# Changing a nanobody against a bacterial DUF1330 domain-containing protein

Target sequence: MSEKTLMIVNAVLNPEEKEAFTYYSAQSTPLFKNAGAKPIGKYKITENIVGDKKLQVVVVMEFPNSQVITDVFESEAYKALLPFRDKAFINLNVYIGN

Starting nanobody, with each chain numbered sequentially: QLQLVESGGGLVQAGGSLRLSCTASGSVALMGWFRQGPGKEREFVAVILIKSGKAYYVDSVKGRFTISRDNAKNTLYLQMNSLKSEDTAVYYCAADTDEDDIPIDYWGKGTRVTVSS

Predicted structure:
């Protein structure tokens, strides 16, 4: 059972910071693509069935292994995006799973 | 399925200009250009939000490249001026149907730009 490694992103966007989000999205996409990201799905969350925590979007991507994911987040190219990430999201959680 | 077709690549001398085009087969909310140079990783060049018309550029091309679009033709342009050898790359058109989505999902096959000294 070592056939896949998933990056799972749970996000709530800041609607006041469209510019920061757009820049972050455009700059980060190739970093993950270059690390081997394969899209699994993007899901807009339309309602909560259980629980009261809001969530807007879930993104799932598959990678060759967890190290390539960690390498992106530790890279200087990604760290340069942190000011934009911090503005763009009210809430952002990124998980590695399988 | 949204399809993106690039054109306009070619060989040009340093200091010269070239205009790339990309036509989308369906409705888009965001379109942009990315590039991959020889032996390099793919990188962001420019993006435009269709609704607002706002454009964003990587620093290395600011003042030299201009992204624009013709909404009636569903076509994106990249005007590249003052070209340098470092601009040599395959240029990829990219798009998404929702400007609030990440990552950018739709990609063309690319058009090659070679800048000679």

All structures and binding effects described here are computed predictions, not measurements.

## Step 1: I102→F

How does the binder change I102→F affect the predicted favorability of binding? It goes up. I102 lies against target F21, Y24 and S25, while F102 keeps F21 and reaches V9, A11, V59 and F89. The larger ring probably fills this hydrophobic pocket better. This design becomes the baseline, the best so far, on which further changes are made.

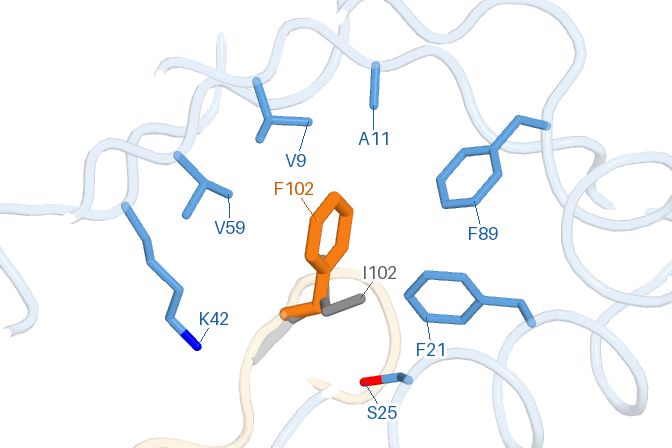
I102→F, old side chain gray and new orange, with target residues including V9, F21, V59 and F89 in blue. Here and below, any dashes link polar atoms that lie close in one sampled model; the description keeps to bonds found in a majority of the models.

## Step 2: A29→Y

Would A29→Y make the nanobody worse or better at binding? Far worse, by prediction. Neither residue touches the target steadily, so local contacts do not explain the drop. Elsewhere, binder L49 and D100 lose target K18, and binder E41 loses its hydrogen bond to target N34, although D100 gains a salt bridge to target K44. The baseline stands.

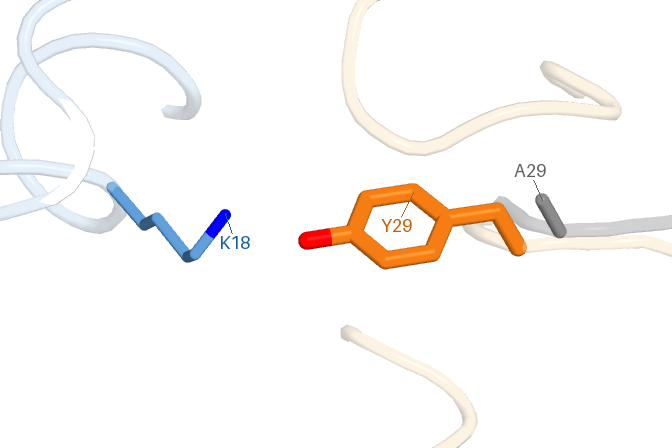
A29→Y, shown with target K18.

## Step 3: L49→T/D96→R/F102→T

With L49→T/D96→R/F102→T, does the binder become less sticky? Yes, it is predicted to be far less sticky, and it cannot be placed reliably on the target. Threonine may be too small for the pocket F102 fills, and R96 puts a positive charge where aspartate pairs with target K42. L49, which rests on target K18 and T22, is also replaced. No single cause is isolated, and all are discarded.

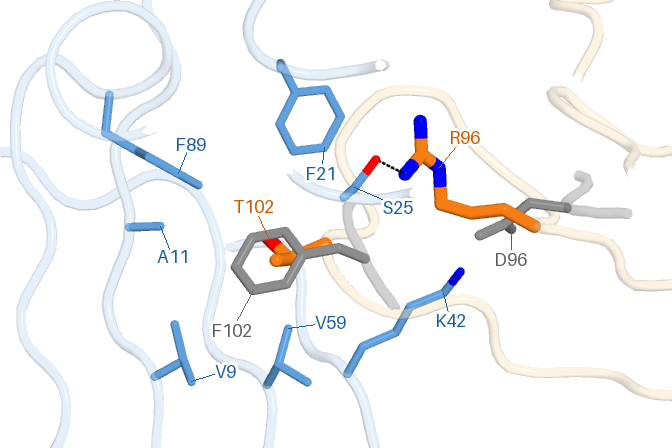
F102→T and D96→R, with target residues including F21, K42 and V59.

## Step 4: D100→Y

Is D100→Y harmful or helpful? Harmful, the prediction suggests. The salt bridge to target K18 gives way to a ring lying against L13 and K18. Binder K54 gains a salt bridge to target E19, but binder F44 and I104 lose target Y23 and A26, respectively. The exchange seems a poor one in this setting, and D100 stays.

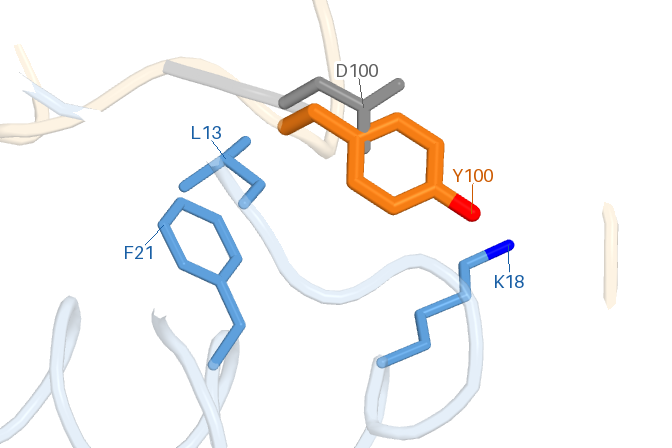
D100→Y, with target L13, K18 and F21.

## Step 5: L49→N/D100→V/F102→D

What does L49→N/D100→V/F102→D do to the computed favorability of binding? It goes down. The binder shifts: N49 hydrogen-bonds to target E19, V100 has no lasting partner, and D102 pairs with target K42 instead of occupying the hydrophobic pocket. Binder F34 also leaves target A26 and P30. Burying a charge is costly, which may contribute to the shift. The baseline is unchanged.

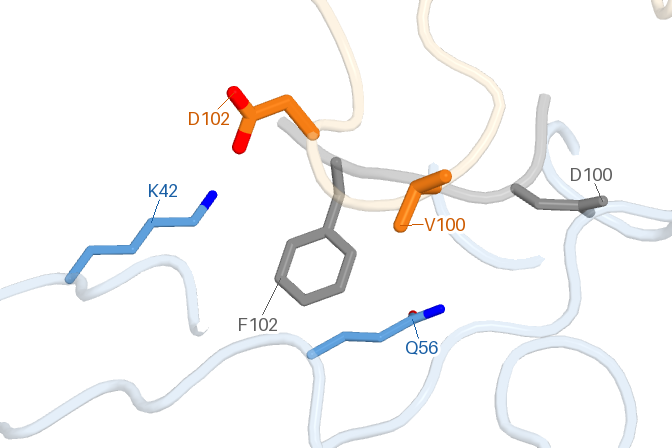
F102→D and D100→V with target K42 and Q56, the old binder laid onto the new pose.

## Step 6: L49→R

Would L49→R weaken or strengthen binding? Neither appreciably, as modelled. Arginine keeps leucine's contacts with target K18 and T22 and adds a hydrogen bond to T22. However, it brings a positive charge near K18, which also loses its salt bridge to binder E99. Gains and costs may cancel, and the baseline keeps L49.

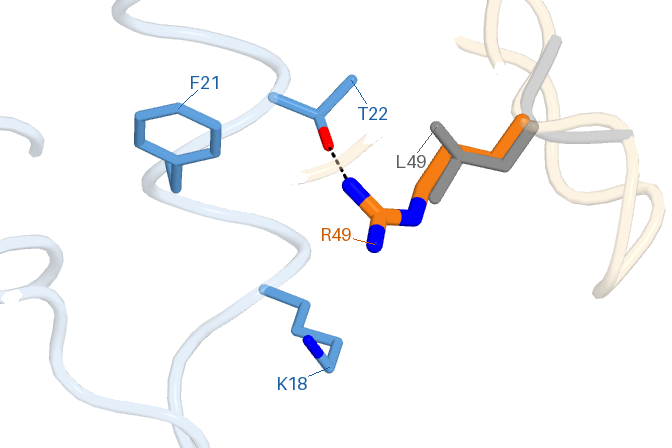
L49→R, with target K18, F21 and T22.

## Step 7: D105→G

Does D105→G make the binder less sticky? No, it is predicted to be about equally sticky. Aspartate forms a salt bridge with target K42, which glycine only grazes. That bridge may be dispensable because binder D96 and D101 also pair with K42. The change is not kept.

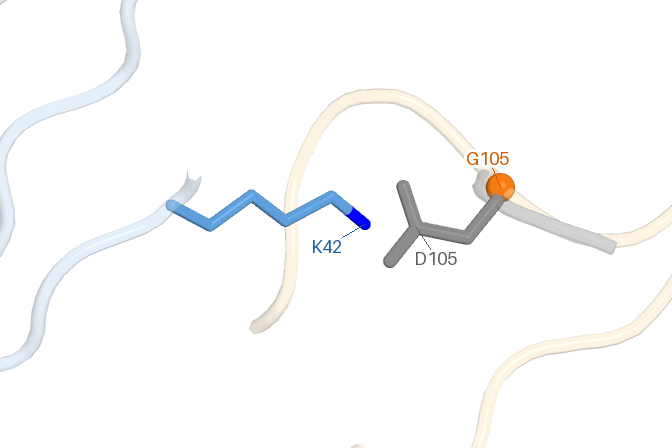
D105→G, with target K42.

## Step 8: Y56→K/D96→W/D100→L

Does Y56→K/D96→W/D100→L help or harm? It does great harm to predicted binding. Position 56 moves from target E19 and T22 to Y23, W96 meets target S25 and A26, and L100 lies against target L13 and K44. The replaced aspartates' salt bridges to target K42 and K18 disappear, a plausible cost, though the changes are not separated. None is kept.

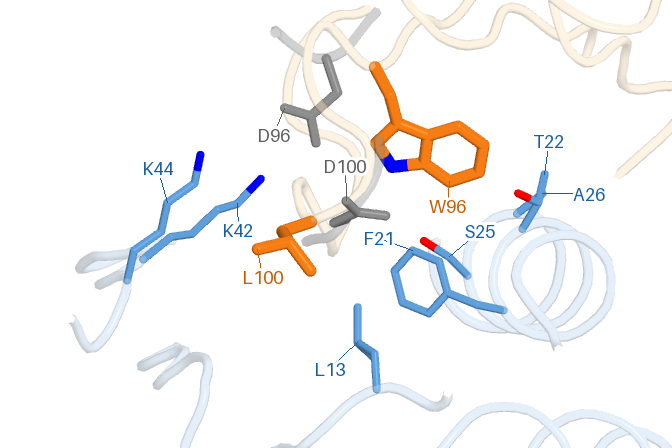
D100→L and D96→W, with target residues including L13, S25, K42 and K44.

## Step 9: E99→L

How does the predicted favorability of binding respond to E99→L? It falls sharply. Glutamate forms a salt bridge with target K18, whereas leucine only brushes L13 and F21. Binder L49 loses K18 as well. The change appears to give up a charge pair without burying much hydrophobic surface in return, and E99 stays.

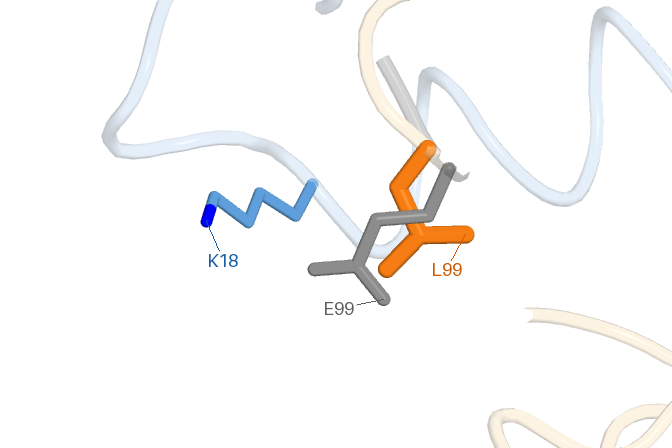
E99→L, with target K18.

## Step 10: L49→R/D100→Y/D101→H

Would L49→R/D100→Y/D101→H make a worse binder or a better one? Better, by prediction, and it becomes the baseline. R49 hydrogen-bonds to target T22. Position 100 trades its salt bridge to target K18 for contacts with L13 and V57 and a backbone hydrogen bond with K42. Position 101 leaves target K42 to lie against F21 and hydrogen-bond with T22 and S25. Binder F102 gains target Y24, S25 and F32.

Alone, L49→R is neutral and D100→Y harmful, so the gain presumably needs H101, either by itself or in combination.

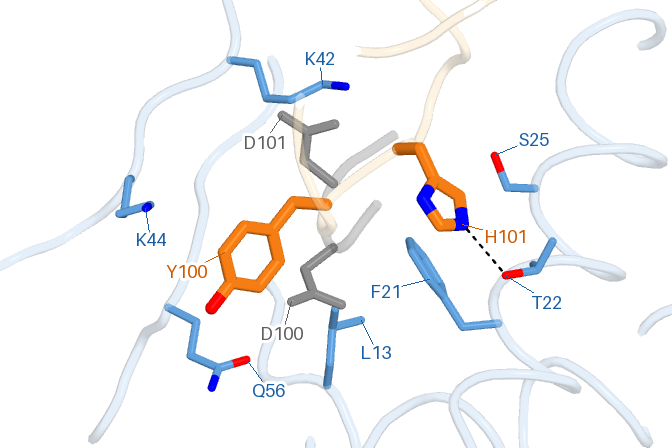
D100→Y and D101→H, with target residues including L13, F21, T22, S25 and K42.

## Step 11: Y56→F/E99→F/D105→R

With Y56→F/E99→F/D105→R, is the binder less sticky? Yes, far less in the prediction, which finds no reliable bound arrangement. In the baseline, Y56 touches target E19, E99 makes only glancing contacts, and D105 pairs with target K42. Arginine could repel that lysine, but its effect cannot be separated from those of the phenylalanines. The baseline stands.

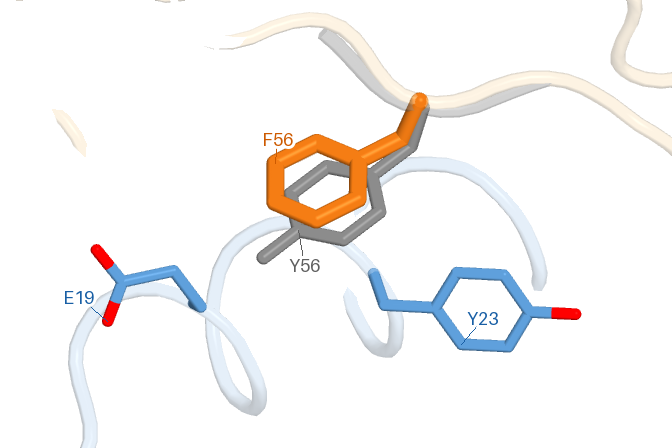
Y56→F with target E19 and Y23, the variant laid onto the earlier design's pose.

## Step 12: A29→Y

Is A29→Y harmful or helpful on the present baseline? Helpful, as computed, and it is kept. Y29 only skims target K18, where alanine has no steady contact. Elsewhere, binder F102 gains a backbone hydrogen bond with target K42 and binder I104 meets target A26, while binder H101 fits less closely against target T22. The effect is probably indirect, which could explain why the same change does so badly with the different loop of step 2.

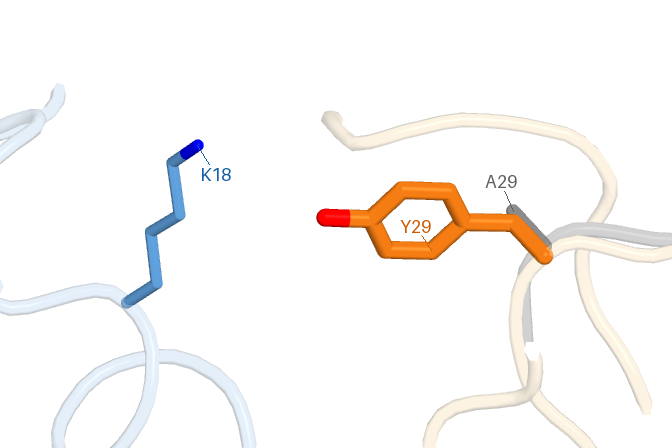
A29→Y, shown with target K18.

## Step 13: V28→T

How does V28→T affect the modelled favorability of binding? It is essentially unaffected. Neither valine nor the similarly shaped threonine holds a target contact, and the loss of binder I104's contact with target A26 seems to cost little. V28 stays.

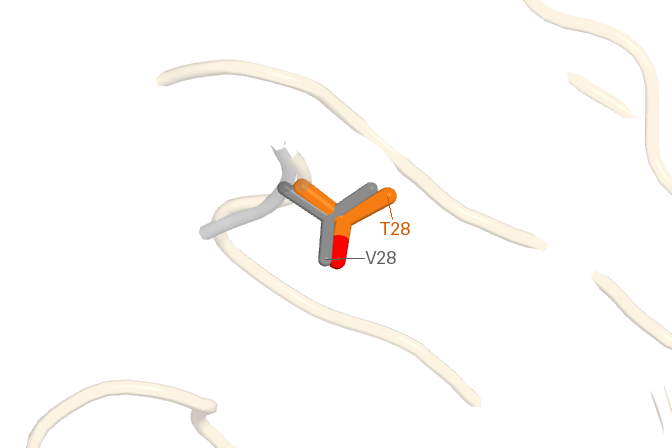
V28→T, with no target residue near enough to draw.

## Step 14: L30→V/P103→L/I104→F

Would L30→V/P103→L/I104→F worsen or improve binding? Neither, by prediction. Position 30 still just grazes target T22. L103 lies against target T29 and M61, and F104 against target S25, A26 and T29, but these positions lose their backbone hydrogen bonds with K42 and T29. Added side-chain contact may roughly offset that loss. The baseline is unchanged.

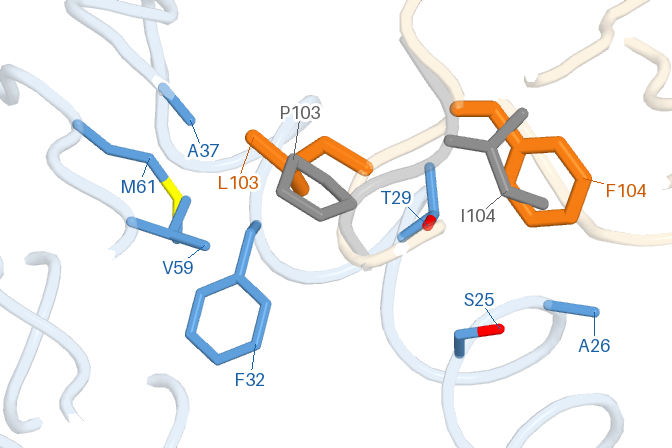
P103→L and I104→F, with target residues including S25, A26, T29 and M61.

## Step 15: I50→V

Does I50→V leave the binder less sticky? No, its predicted stickiness is about the same. Position 50 has no lasting target contact with either residue, so trimming a methyl group probably matters little. The baseline keeps I50.

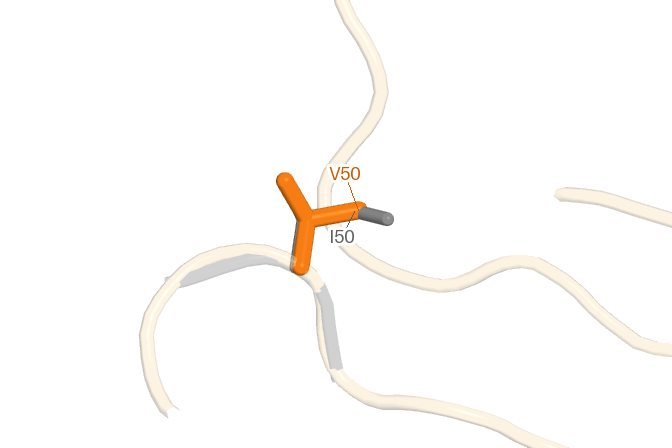
I50→V, with no target residue near enough to draw.

## Step 16: L30→V/I50→V/Y56→K

Is L30→V/I50→V/Y56→K harmful or helpful? Helpful, the prediction indicates, and all three changes join the baseline. Y56 lies on target E19 and T22, whereas K56 reaches Y23, Q27 and F84, perhaps laying its long aliphatic stem against the rings. Binder V47 gains target T22 and Y23, and binder R49 gains target E19.

V30 and V50 add no contacts, making lysine the likeliest contributor. It is never tested alone, however, and it also appears in the poor combination of step 8.

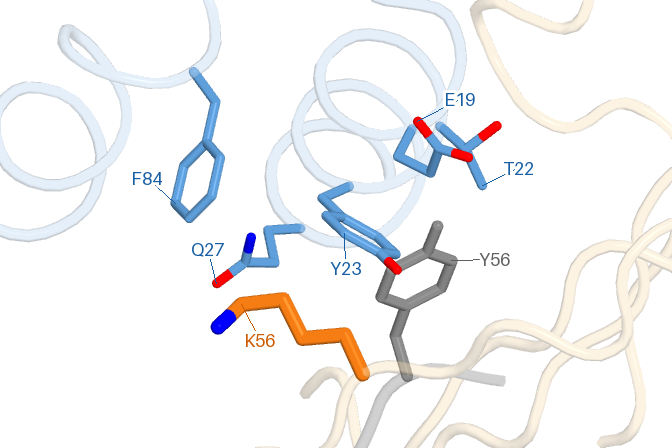
Y56→K, with target E19, T22, Y23, Q27 and F84.

## Step 17: K56→Y/H101→N/F102→I

What happens to the computed favorability of binding with K56→Y/H101→N/F102→I? It goes down. Y56 returns to target E19 and T22, giving up Y23, Q27 and F84. N101 hydrogen-bonds to target S25 but loses T22. I102 gains target F89 but loses Y24, F32, M61 and the backbone bond with K42. The smaller loop residues may fit less snugly, though position 56 could share the blame. The baseline stands.

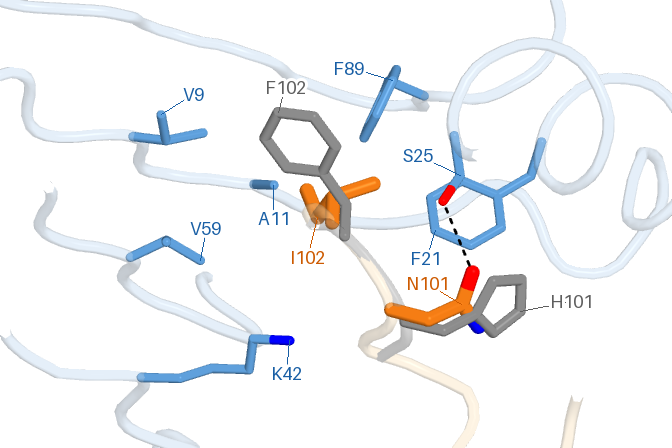
F102→I and H101→N, with target residues including F21, S25, K42 and F89.

## Step 18: E99→G/H101→W/F102→W

Would E99→G/H101→W/F102→W make binding worse or better? Far worse, as modelled. W102 reaches target M7, V9 and V59 and hydrogen-bonds to S28, yet loses F21, Y24 and the backbone bond with K42. W101 keeps target S25 but loses F21 and T22, and G99, like glutamate, hardly meets the target. The bulky rings may displace the loop, and glycine may loosen it. None is kept.

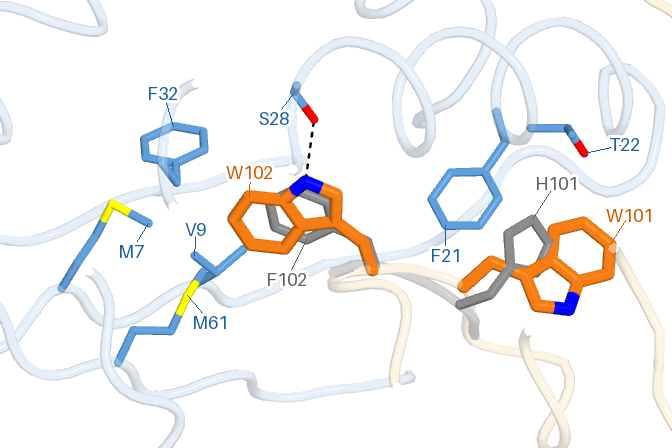
F102→W and H101→W, with target residues including M7, F21, S28, F32 and M61.

## Step 19: K56→Y/H101→P/D105→E

With K56→Y/H101→P/D105→E, does the binder become less sticky? Yes, it is predicted to be far less so. Y56 again gives up target Y23, Q27 and F84. P101, whose side chain cannot hydrogen-bond, loses target T22. E105 keeps its charge but not the salt bridge to target K42, and binder F102 loses its backbone bond there too. Proline may distort the loop, though no change is isolated. The baseline stays.

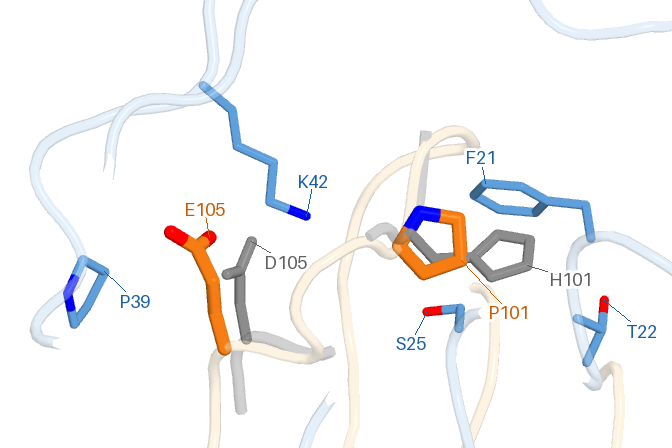
H101→P and D105→E, with target F21, T22, S25, P39 and K42.

## The resulting design: A29→Y/L30→V/L49→R/I50→V/Y56→K/D100→Y/D101→H/I102→F

The best design is the baseline from step 16, which also carries the changes of steps 1, 10 and 12. It is predicted to bind far better than the starting nanobody, with a confidently modelled interface.

Final sequence: QLQLVESGGGLVQAGGSLRLSCTASGSVYVMGWFRQGPGKEREFVAVIRVKSGKAKYVDSVKGRFTISRDNAKNTLYLQMNSLKSEDTAVYYCAADTDEYHFPIDYWGKGTRVTVSS

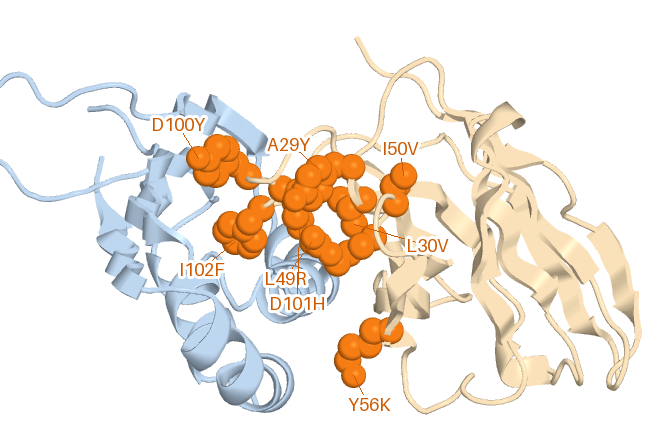
The whole final complex, target pale blue and binder pale orange, with side chains that differ from the start as orange spheres.

## What this target wants from a binder

The predictions favor a binder loop at positions 100 to 104 that covers hydrophobic surface while making backbone hydrogen bonds with target S25, T29 and K42. Phenylalanine at 102, beside target F21, F32 and M61, has the most direct support. Y100 is favored in company with H101 and R49, both of which hydrogen-bond to target T22.

Around that loop, binder F34, F44, V47, K56 and W107 cover the target's helical face, and binder K54 pairs with target E19. The preferred design keeps aspartates at 96, 98 and 105 opposite target K42 and K44, although glycine is tolerated at 105 on an earlier baseline.

The predictions disfavor leucine at binder position 99. They also disfavor combinations that put threonine, aspartate or tryptophan at 102, proline or tryptophan at 101, or arginine at 96 or 105. Tyrosine at 29 is favored only with R49, Y100 and H101 in place, so a rejected change can deserve another test once its surroundings differ.